# Fitting a minibinder to ribosomal protein eL18

The site on large ribosomal subunit protein eL18 is rich in acidic and amide side chains. Water already suits such groups, so a binder must repay the cost of displacing it with well-placed charges, hydrogen bonds and close packing.

Target sequence: MSKSNPRLSSLIADLKSAARQSGGNVWGDVADRLEKPRRTHAEVNLGRIERYAREDETVVVPGKVLGSGVLQKDVTVAAVDFSSSAETKIEQVGETVSLEQAVQNNPDGSNVRVIR

Starting binder, a helical design of 63 residues: SREELEERRRFERLRRAYRRMIRQILRESGLAEEYLSIAKQLKKVETAAGAEAFFERFLKSVQ

Co-folded model of the target and the binder:
């Protein structure tokens, strides 16, 4: 998953490109975090997403989303990876998207909230 | 381009609105367990016209 250097390297490059070309400073901040050692990457449970997410924003996790807790908010969650239980629980009320897709479809980073 | 990004955002809002309506209809119809498979199908739709057609077919299937 996040151990794949080619995937992570490509994602980091895409994030930096979006920040430079489209002014999406949030993507630059996410890229900076993902360049750090893997042990510093986010591991975020649904309860934390429920607490901080807003339904009019996309939640971005610079790391992995885990399935503990409850999510009732209808939010879009973008992350490097999801546990299978997290994916199922999010899809019941909202939707998941890969971080690659999120930056491709929203390069200026509008309406993004980083949860880490 | 900026126009293309704004069009993409409007489309994503529209598809999300249809997904929310589908979820509510299924819940009210006692078919909540059908939601995940239907939502996954809608997620593959990439145009506003496609999303509208999808929703019309969904309505016929539950009436």
């Amino acid at each position: 998953m996040s151990k794949s250097n080619p995937r992570l390297s490509s994602l980091i490059a895409d994030l930096k490109s979006a920040a430079r070309q489209s002014g999406g400073n949030v993507w630059g901040d996410v890229a900076d975090r993902l360049e750090k050692p893997r042990r510093t990457h986010a591991e975020v449970n649904l309860g934390r997403i429920e607490r901080y997410a807003r339904e009019d924003e996309t939640v971005v996790v610079p790391g992995k989303v885990l399935g503990s807790g409850v999510l009732q908010k209808d939010v879009t969650v973008a992350a490097v990876d999801f546990s299978s239980s997290a994916e199922t629980k999010i899809e019941q009320v909202g939707e998941t998207v890969s971080l690659e897709q999120a930056v491709q479809n929203n390069p200026d980073g509008s309406n993004v909230r980083v949860i880490r | 381009s900026r126009e293309e990004l704004e069009e993409r955002r409007r489309f994503e809002r529209l598809r999300r609105a249809y997904r929310r309506m589908i979820r509510q209809i299924l819940r009210e119809s006692g078919l909540a367990e059908e939601y995940l498979s239907i939502a996954k199908q809608l997620k593959k739709v990439e145009t506003a016209a496609g999303a509208e057609a999808f929703f019309e077919r969904f309505l016929k299937s539950v009436q």

All structures and outcomes here are computed predictions, and real binding may differ. Each candidate is made from the running best, initially the starting design, and compared with it. Mutations are always in the binder, and residues numbered above 63 always belong to the target.

## The Asn105 loop and the Glu91 salt bridge

The first candidate combines R8Q and R9N in helix 1. Binder Arg8 only grazes target Asn105, while Arg9 hydrogen-bonds to Asn106 and Ser110 and forms a salt bridge with Asp108. Predicted affinity is much lower. Both new residues merely brush Asn105, though binder Arg16 gains a salt bridge to Glu95. Asparagine may be too short to bond with this target loop from position 9.

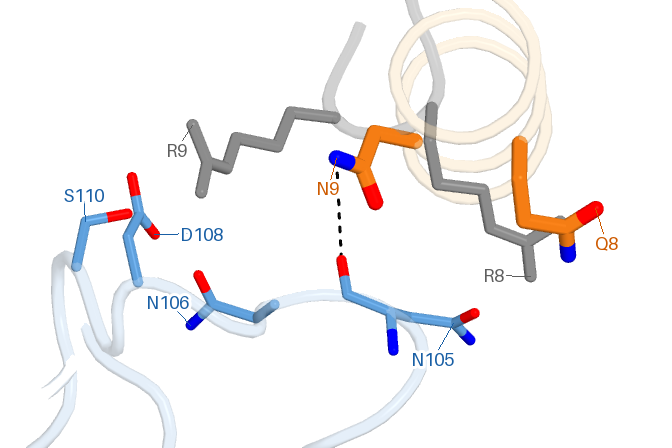
R9N and R8Q, with old side chains in gray, new ones in orange, and target Asn105, Asn106, Asp108 and Ser110 in blue. In every panel, a dashed line is a polar contact in that particular model; the text goes by what most predictions agree on, which may be fewer bonds.

L5W replaces a leucine resting on target Pro107, and K43S replaces a helix 2 lysine that pairs with Glu91 and hydrogen-bonds to the Thr96 backbone. This is a far poorer predicted binder. It cannot be placed reliably on the target, so contacts offer no explanation. Tryptophan may crowd the loop, and serine lacks lysine's reach and charge.

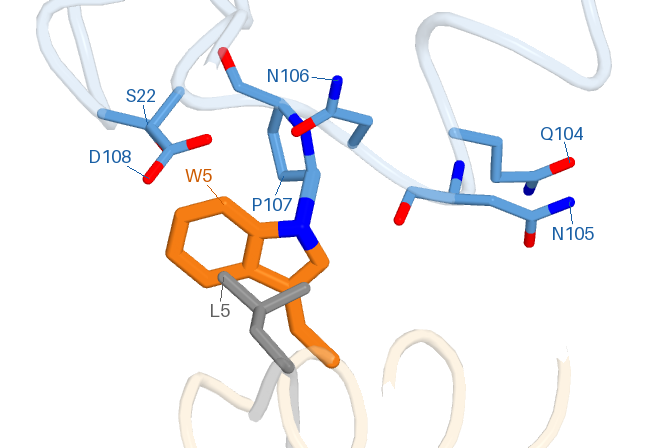
L5W with target Ser22 and the stretch from Gln104 to Asp108.

R9K and R16K exchange two arginines for lysines. Arg9 engages target Asn106, Asp108 and Ser110, while Arg16 scarcely reaches Thr76. Predicted affinity is about the same, and neither mutation is kept. Lys9 retains the Asp108 and Ser110 contacts, Lys16 hydrogen-bonds to Thr76, and binder Arg15 pairs with Glu95. Being long and positive, lysine seems an adequate stand-in.

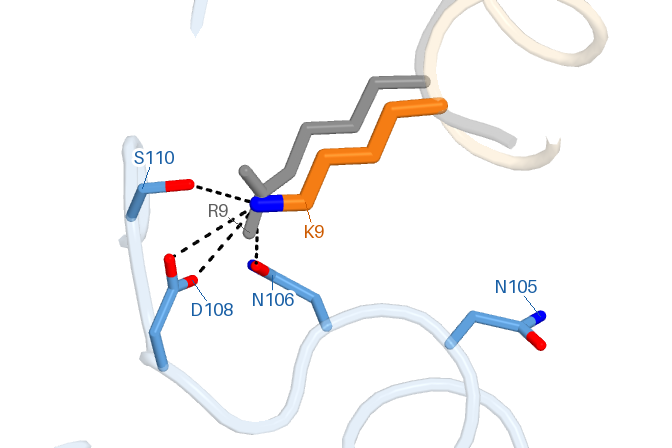
R9K beside target Asn105, Asn106, Asp108 and Ser110.

## The target helix around Gln92

Y35D and L36T alter neighbours in helix 2, where Tyr35 lies against target Gln92 and Leu36 against Glu91 and Gln92. The pair is expected to hurt badly. Asp35 only skims Glu91, and Thr36 has no lasting contact. The binder shifts, its Arg19 leaving Asp74 and Gly94 for Glu91. Lost packing and repulsion between acids are both plausible causes.

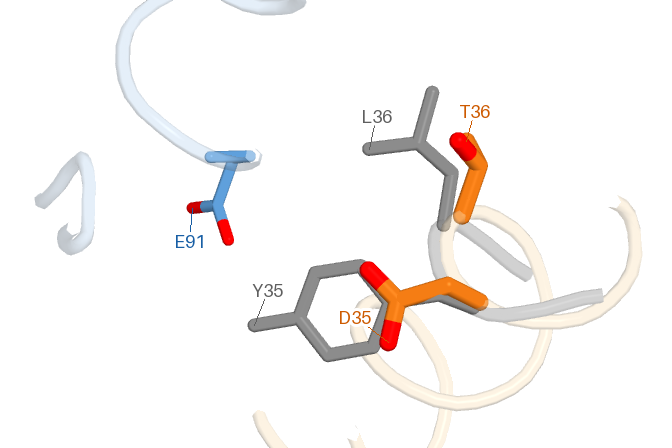
L36T and Y35D near target Glu91, with the old binder laid onto the new pose.

Next come R8K and R23H. Arg8 lightly touches target Asn105, while Arg23 hydrogen-bonds to the Gln92 backbone and leans on Val93. The candidate is expected to be a much weaker binder. Lys8 grazes Gln104, and His23 bonds to Asp74 and the Val93 backbone. The binder moves, however, separating Leu5 from Pro107 and Arg9 from Asn106 and Asp108. Accommodating the shorter histidine may cost contacts elsewhere.

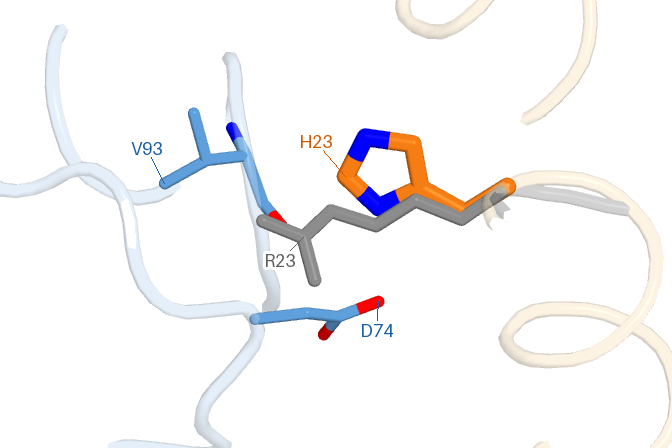
R23H with target Asp74 and Val93, the old binder superimposed on the new pose.

Another candidate pairs R8K, at the fringe of target Asn105, with L36E, which removes the leucine covering Glu91 and Gln92. Predicted affinity is far lower. Lys8 now hydrogen-bonds to Asn105, while Glu36 packs against Glu91 alone. Placing one carboxylate near another probably outweighs any gain at the loop, though neither mutation is tested alone.

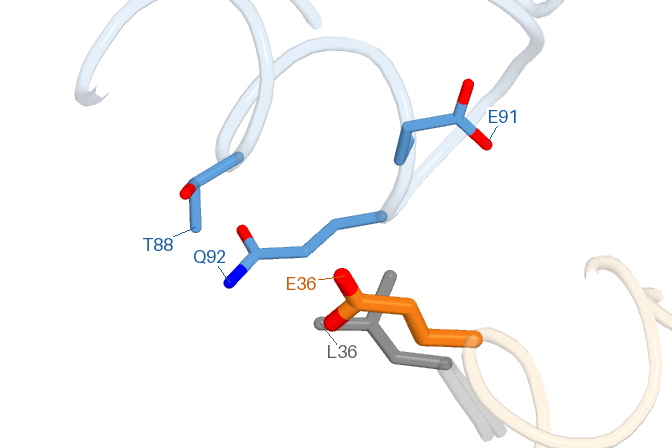
L36E beside target Thr88, Glu91 and Gln92.

Y35R and L36K put positive charges where tyrosine meets target Gln92 and leucine meets Glu91 and Gln92. The result is a much poorer predicted binder, with no dependable docked structure to inspect. Opposite charge near Glu91 is apparently not enough. These positions may need nonpolar surface to cover the carbon stems of the target's side chains.

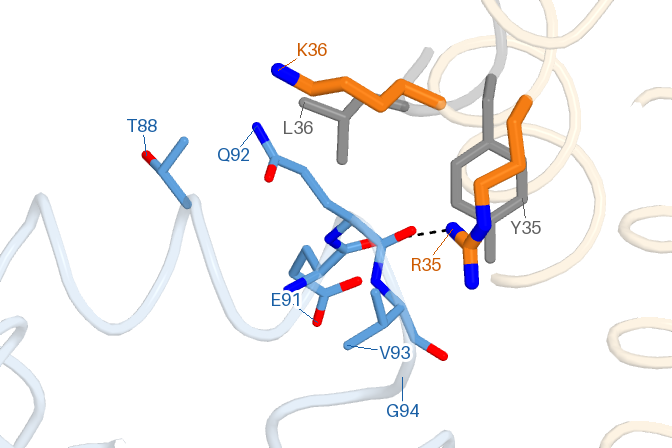
Y35R and L36K with target Thr88, Glu91, Gln92, Val93 and Gly94.

## Asn105 and the strands bearing Thr76 and Glu95

E12M and R16K change two marginal contacts: Glu12 hardly touches target Asn105, and Arg16 hardly touches Thr76. The candidate is a better predicted binder and becomes the running best, carrying both mutations forward. Met12 packs against Asn105, binder Arg8 gains a hydrogen bond to it, and Lys16 only brushes Thr76. Methionine's flexible, nonpolar chain may shelter that bond, although its effect is not isolated.

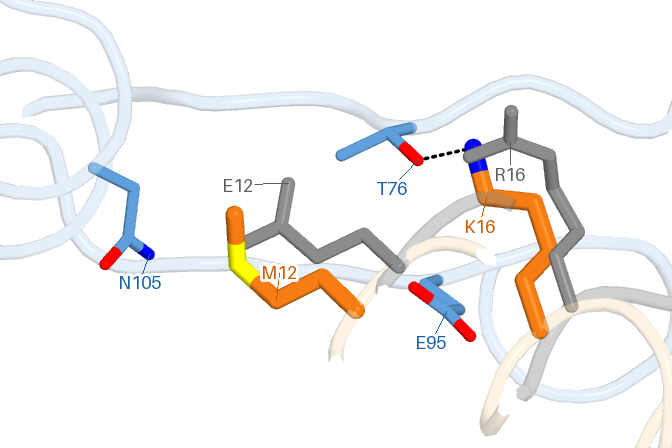
E12M and R16K with target Thr76, Glu95 and Asn105.

M12T and K16H then replace the methionine lying on target Asn105 and the lysine skimming Thr76. Together they are expected to hurt greatly. Thr12 makes no stable contact, and His16 hydrogen-bonds to Glu95, which binder Arg19 lets go. Threonine is probably too short to cover Asn105, and histidine may compete with Arg19.

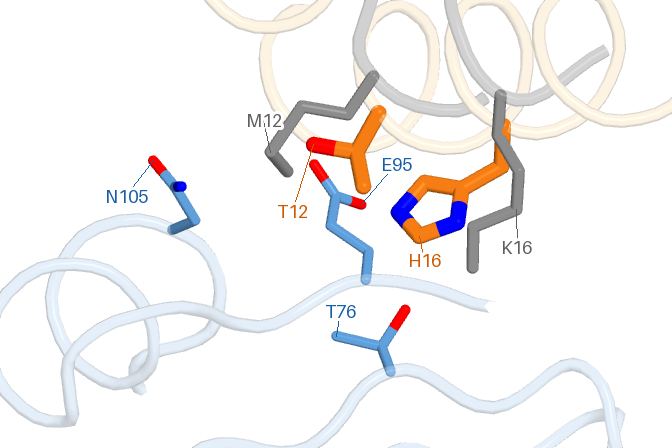
K16H and M12T near target Thr76, Glu95 and Asn105.

Y35N and K43Q affect the tyrosine on target Gln92 and the lysine linking Glu91 and Thr96. Predicted affinity drops sharply. Asn35 bonds to the Glu91 backbone, but Gln43 only grazes Glu95, Thr96 and Val97. Binder Arg19 again leaves Asp74 for Glu91. A neutral amide cannot replace the lysine's salt bridge, and losing the aromatic ring may add to the cost.

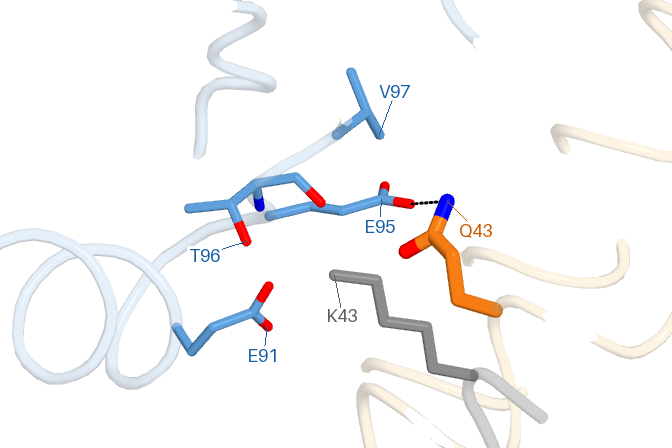
K43Q with target Glu91, Glu95, Thr96 and Val97.

## From the Asn105 loop to Asp74

R8N and R9Q replace Arg8, now hydrogen-bonded to target Asn105, and Arg9, which engages Asn106 and Asp108. This candidate is expected to be a stronger binder, and both mutations join the running best. Asn8 hydrogen-bonds to Asn105, Gln9 bonds to its backbone, and binder Leu5 settles against it too. A close fit around Asn105 seems able to outweigh the lost salt bridge. The first candidate has these amides in reverse order and lacks Met12 and Lys16, so both reach and context may matter.

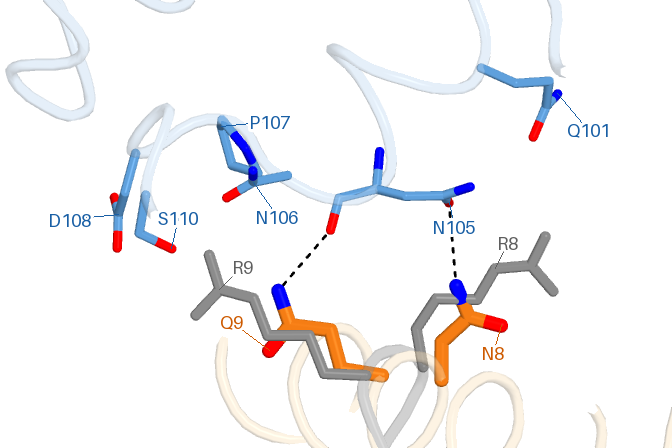
R9Q and R8N beside target Asn105, Asn106, Pro107 and Asp108.

L5E and R20V change a leucine spanning target Asn105 and Pro107 and an arginine paired with Asp74. Predicted affinity is much lower. Glu5 retains only Pro107, Val20 scarcely reaches Asp74, and binder Lys16 loses a hydrogen bond it now makes to Thr76. Either the missing salt bridge or the reduced cover over Asn105 could be responsible.

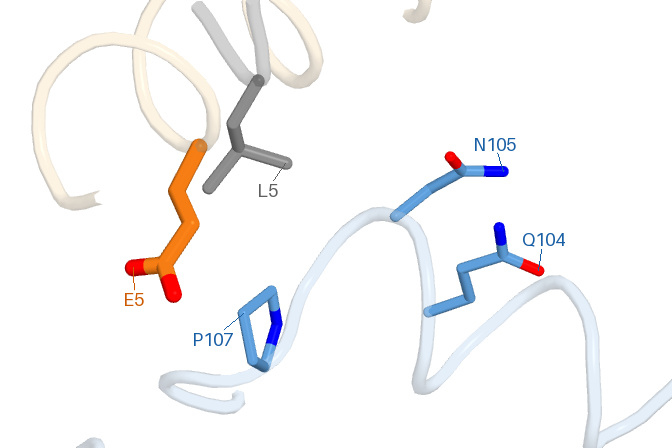
L5E near target Gln104, Asn105 and Pro107.

## Contacts across both binder helices

R19K arrives with L36T. Arg19 bridges target Asp74 and Glu95 while lying along Gly94 and Glu95, and Leu36 covers Glu91 and Gln92. The candidate is a far poorer predicted binder, and its placement is uncertain. Lysine may not span the acids as arginine's broad guanidinium group does, but L36T could also account for the loss.

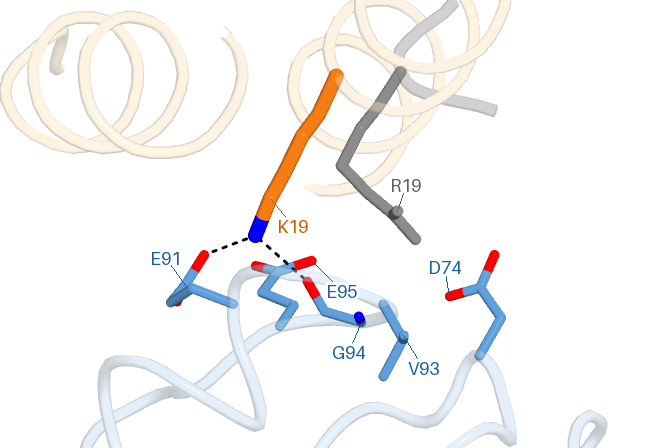
R19K with target Asp74, Glu91, Val93, Gly94 and Glu95.

K16L and L36N replace the lysine bonded to target Thr76 and the leucine against Glu91 and Gln92. They are expected to hurt severely, and no trustworthy complex emerges. Chemistry suggests a mismatch at each position: leucine's side chain cannot hydrogen-bond, and asparagine offers little nonpolar surface.

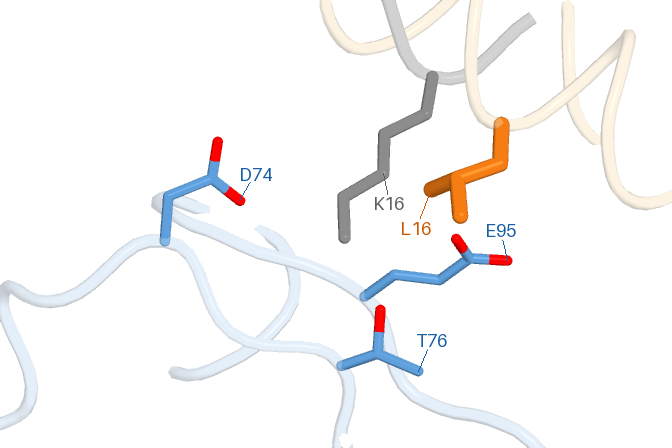
K16L beside target Asp74, Thr76 and Glu95.

N8Y and Q9R change the amides bonded to target Asn105 and its backbone. The result is expected to be a much weaker binder. Tyr8 bonds to and packs against Asn105, and Arg9 regains Asn106 and Asp108. Yet binder Leu5 and Met12 lose Asn105, and Lys16 loses Thr76. The larger side chains may hold the rest of the helix away.

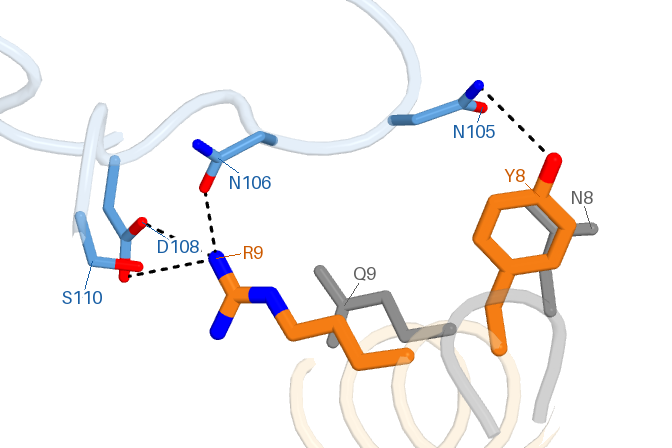
Q9R and N8Y with target Asn105, Asn106, Asp108 and Ser110.

R23K and K43E alter the arginine contacting target Gln92 and Val93 and the lysine holding Glu91 and Thr96. Predicted affinity is far lower, with no reliable bound arrangement. Glu43 would probably repel Glu91, and Lys23 may not reproduce arginine's backbone bond and packing.

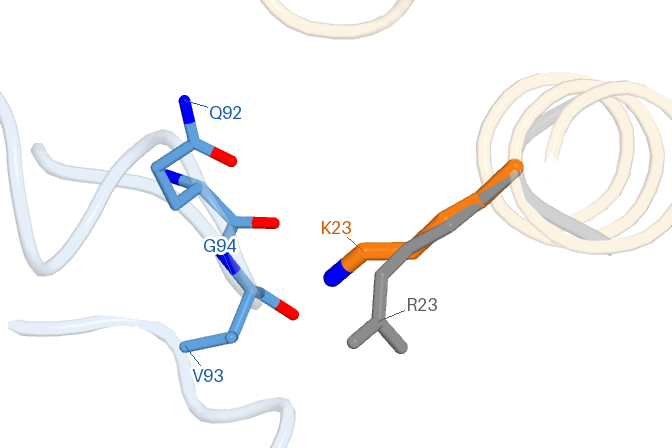
R23K near target Gln92, Val93 and Gly94, with the variant laid onto the earlier design's pose.

## The whole interface

The best design overall carries R8N, R9Q, E12M and R16K. It is a better predicted binder than the start, and its interface is modelled with confidence.

Final sequence: SREELEENQRFMRLRKAYRRMIRQILRESGLAEEYLSIAKQLKKVETAAGAEAFFERFLKSVQ

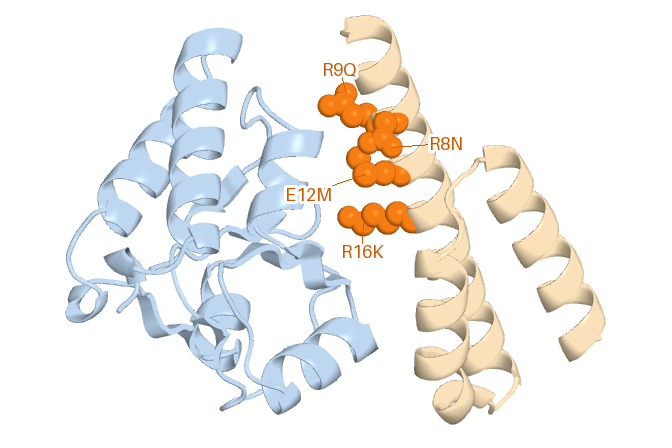
The final complex, with the target in pale blue, the binder in pale orange and side chains that differ from the start as orange spheres.

Because mutations come in pairs, preferences at single positions remain inferences. At the target loop, the predictions favor enclosing Asn105 with nonpolar side chains, binder Leu5 and Met12, and neutral hydrogen-bonding ones of suitable length, Asn8 and Gln9. A salt bridge to Asp108 appears dispensable.

Across the acidic patch, they favor long, positive side chains: binder Arg19 between Asp74 and Glu95, Arg20 at Asp74, and Lys43 at Glu91 and the Thr96 backbone. Arg23 holds the Gln92 backbone and Val93, and Lys16 reaches Thr76. Against the target helix, they favor aromatic and aliphatic packing from Tyr35 and Leu36.

The predictions disfavor charged or small polar residues at binder positions 35 and 36, loss of positive charge at 16, 20 or 43, bulky rings at 5 or 8, and even lysine in place of Arg19 or Arg23. They also warn against new contacts that come at the expense of the existing fit.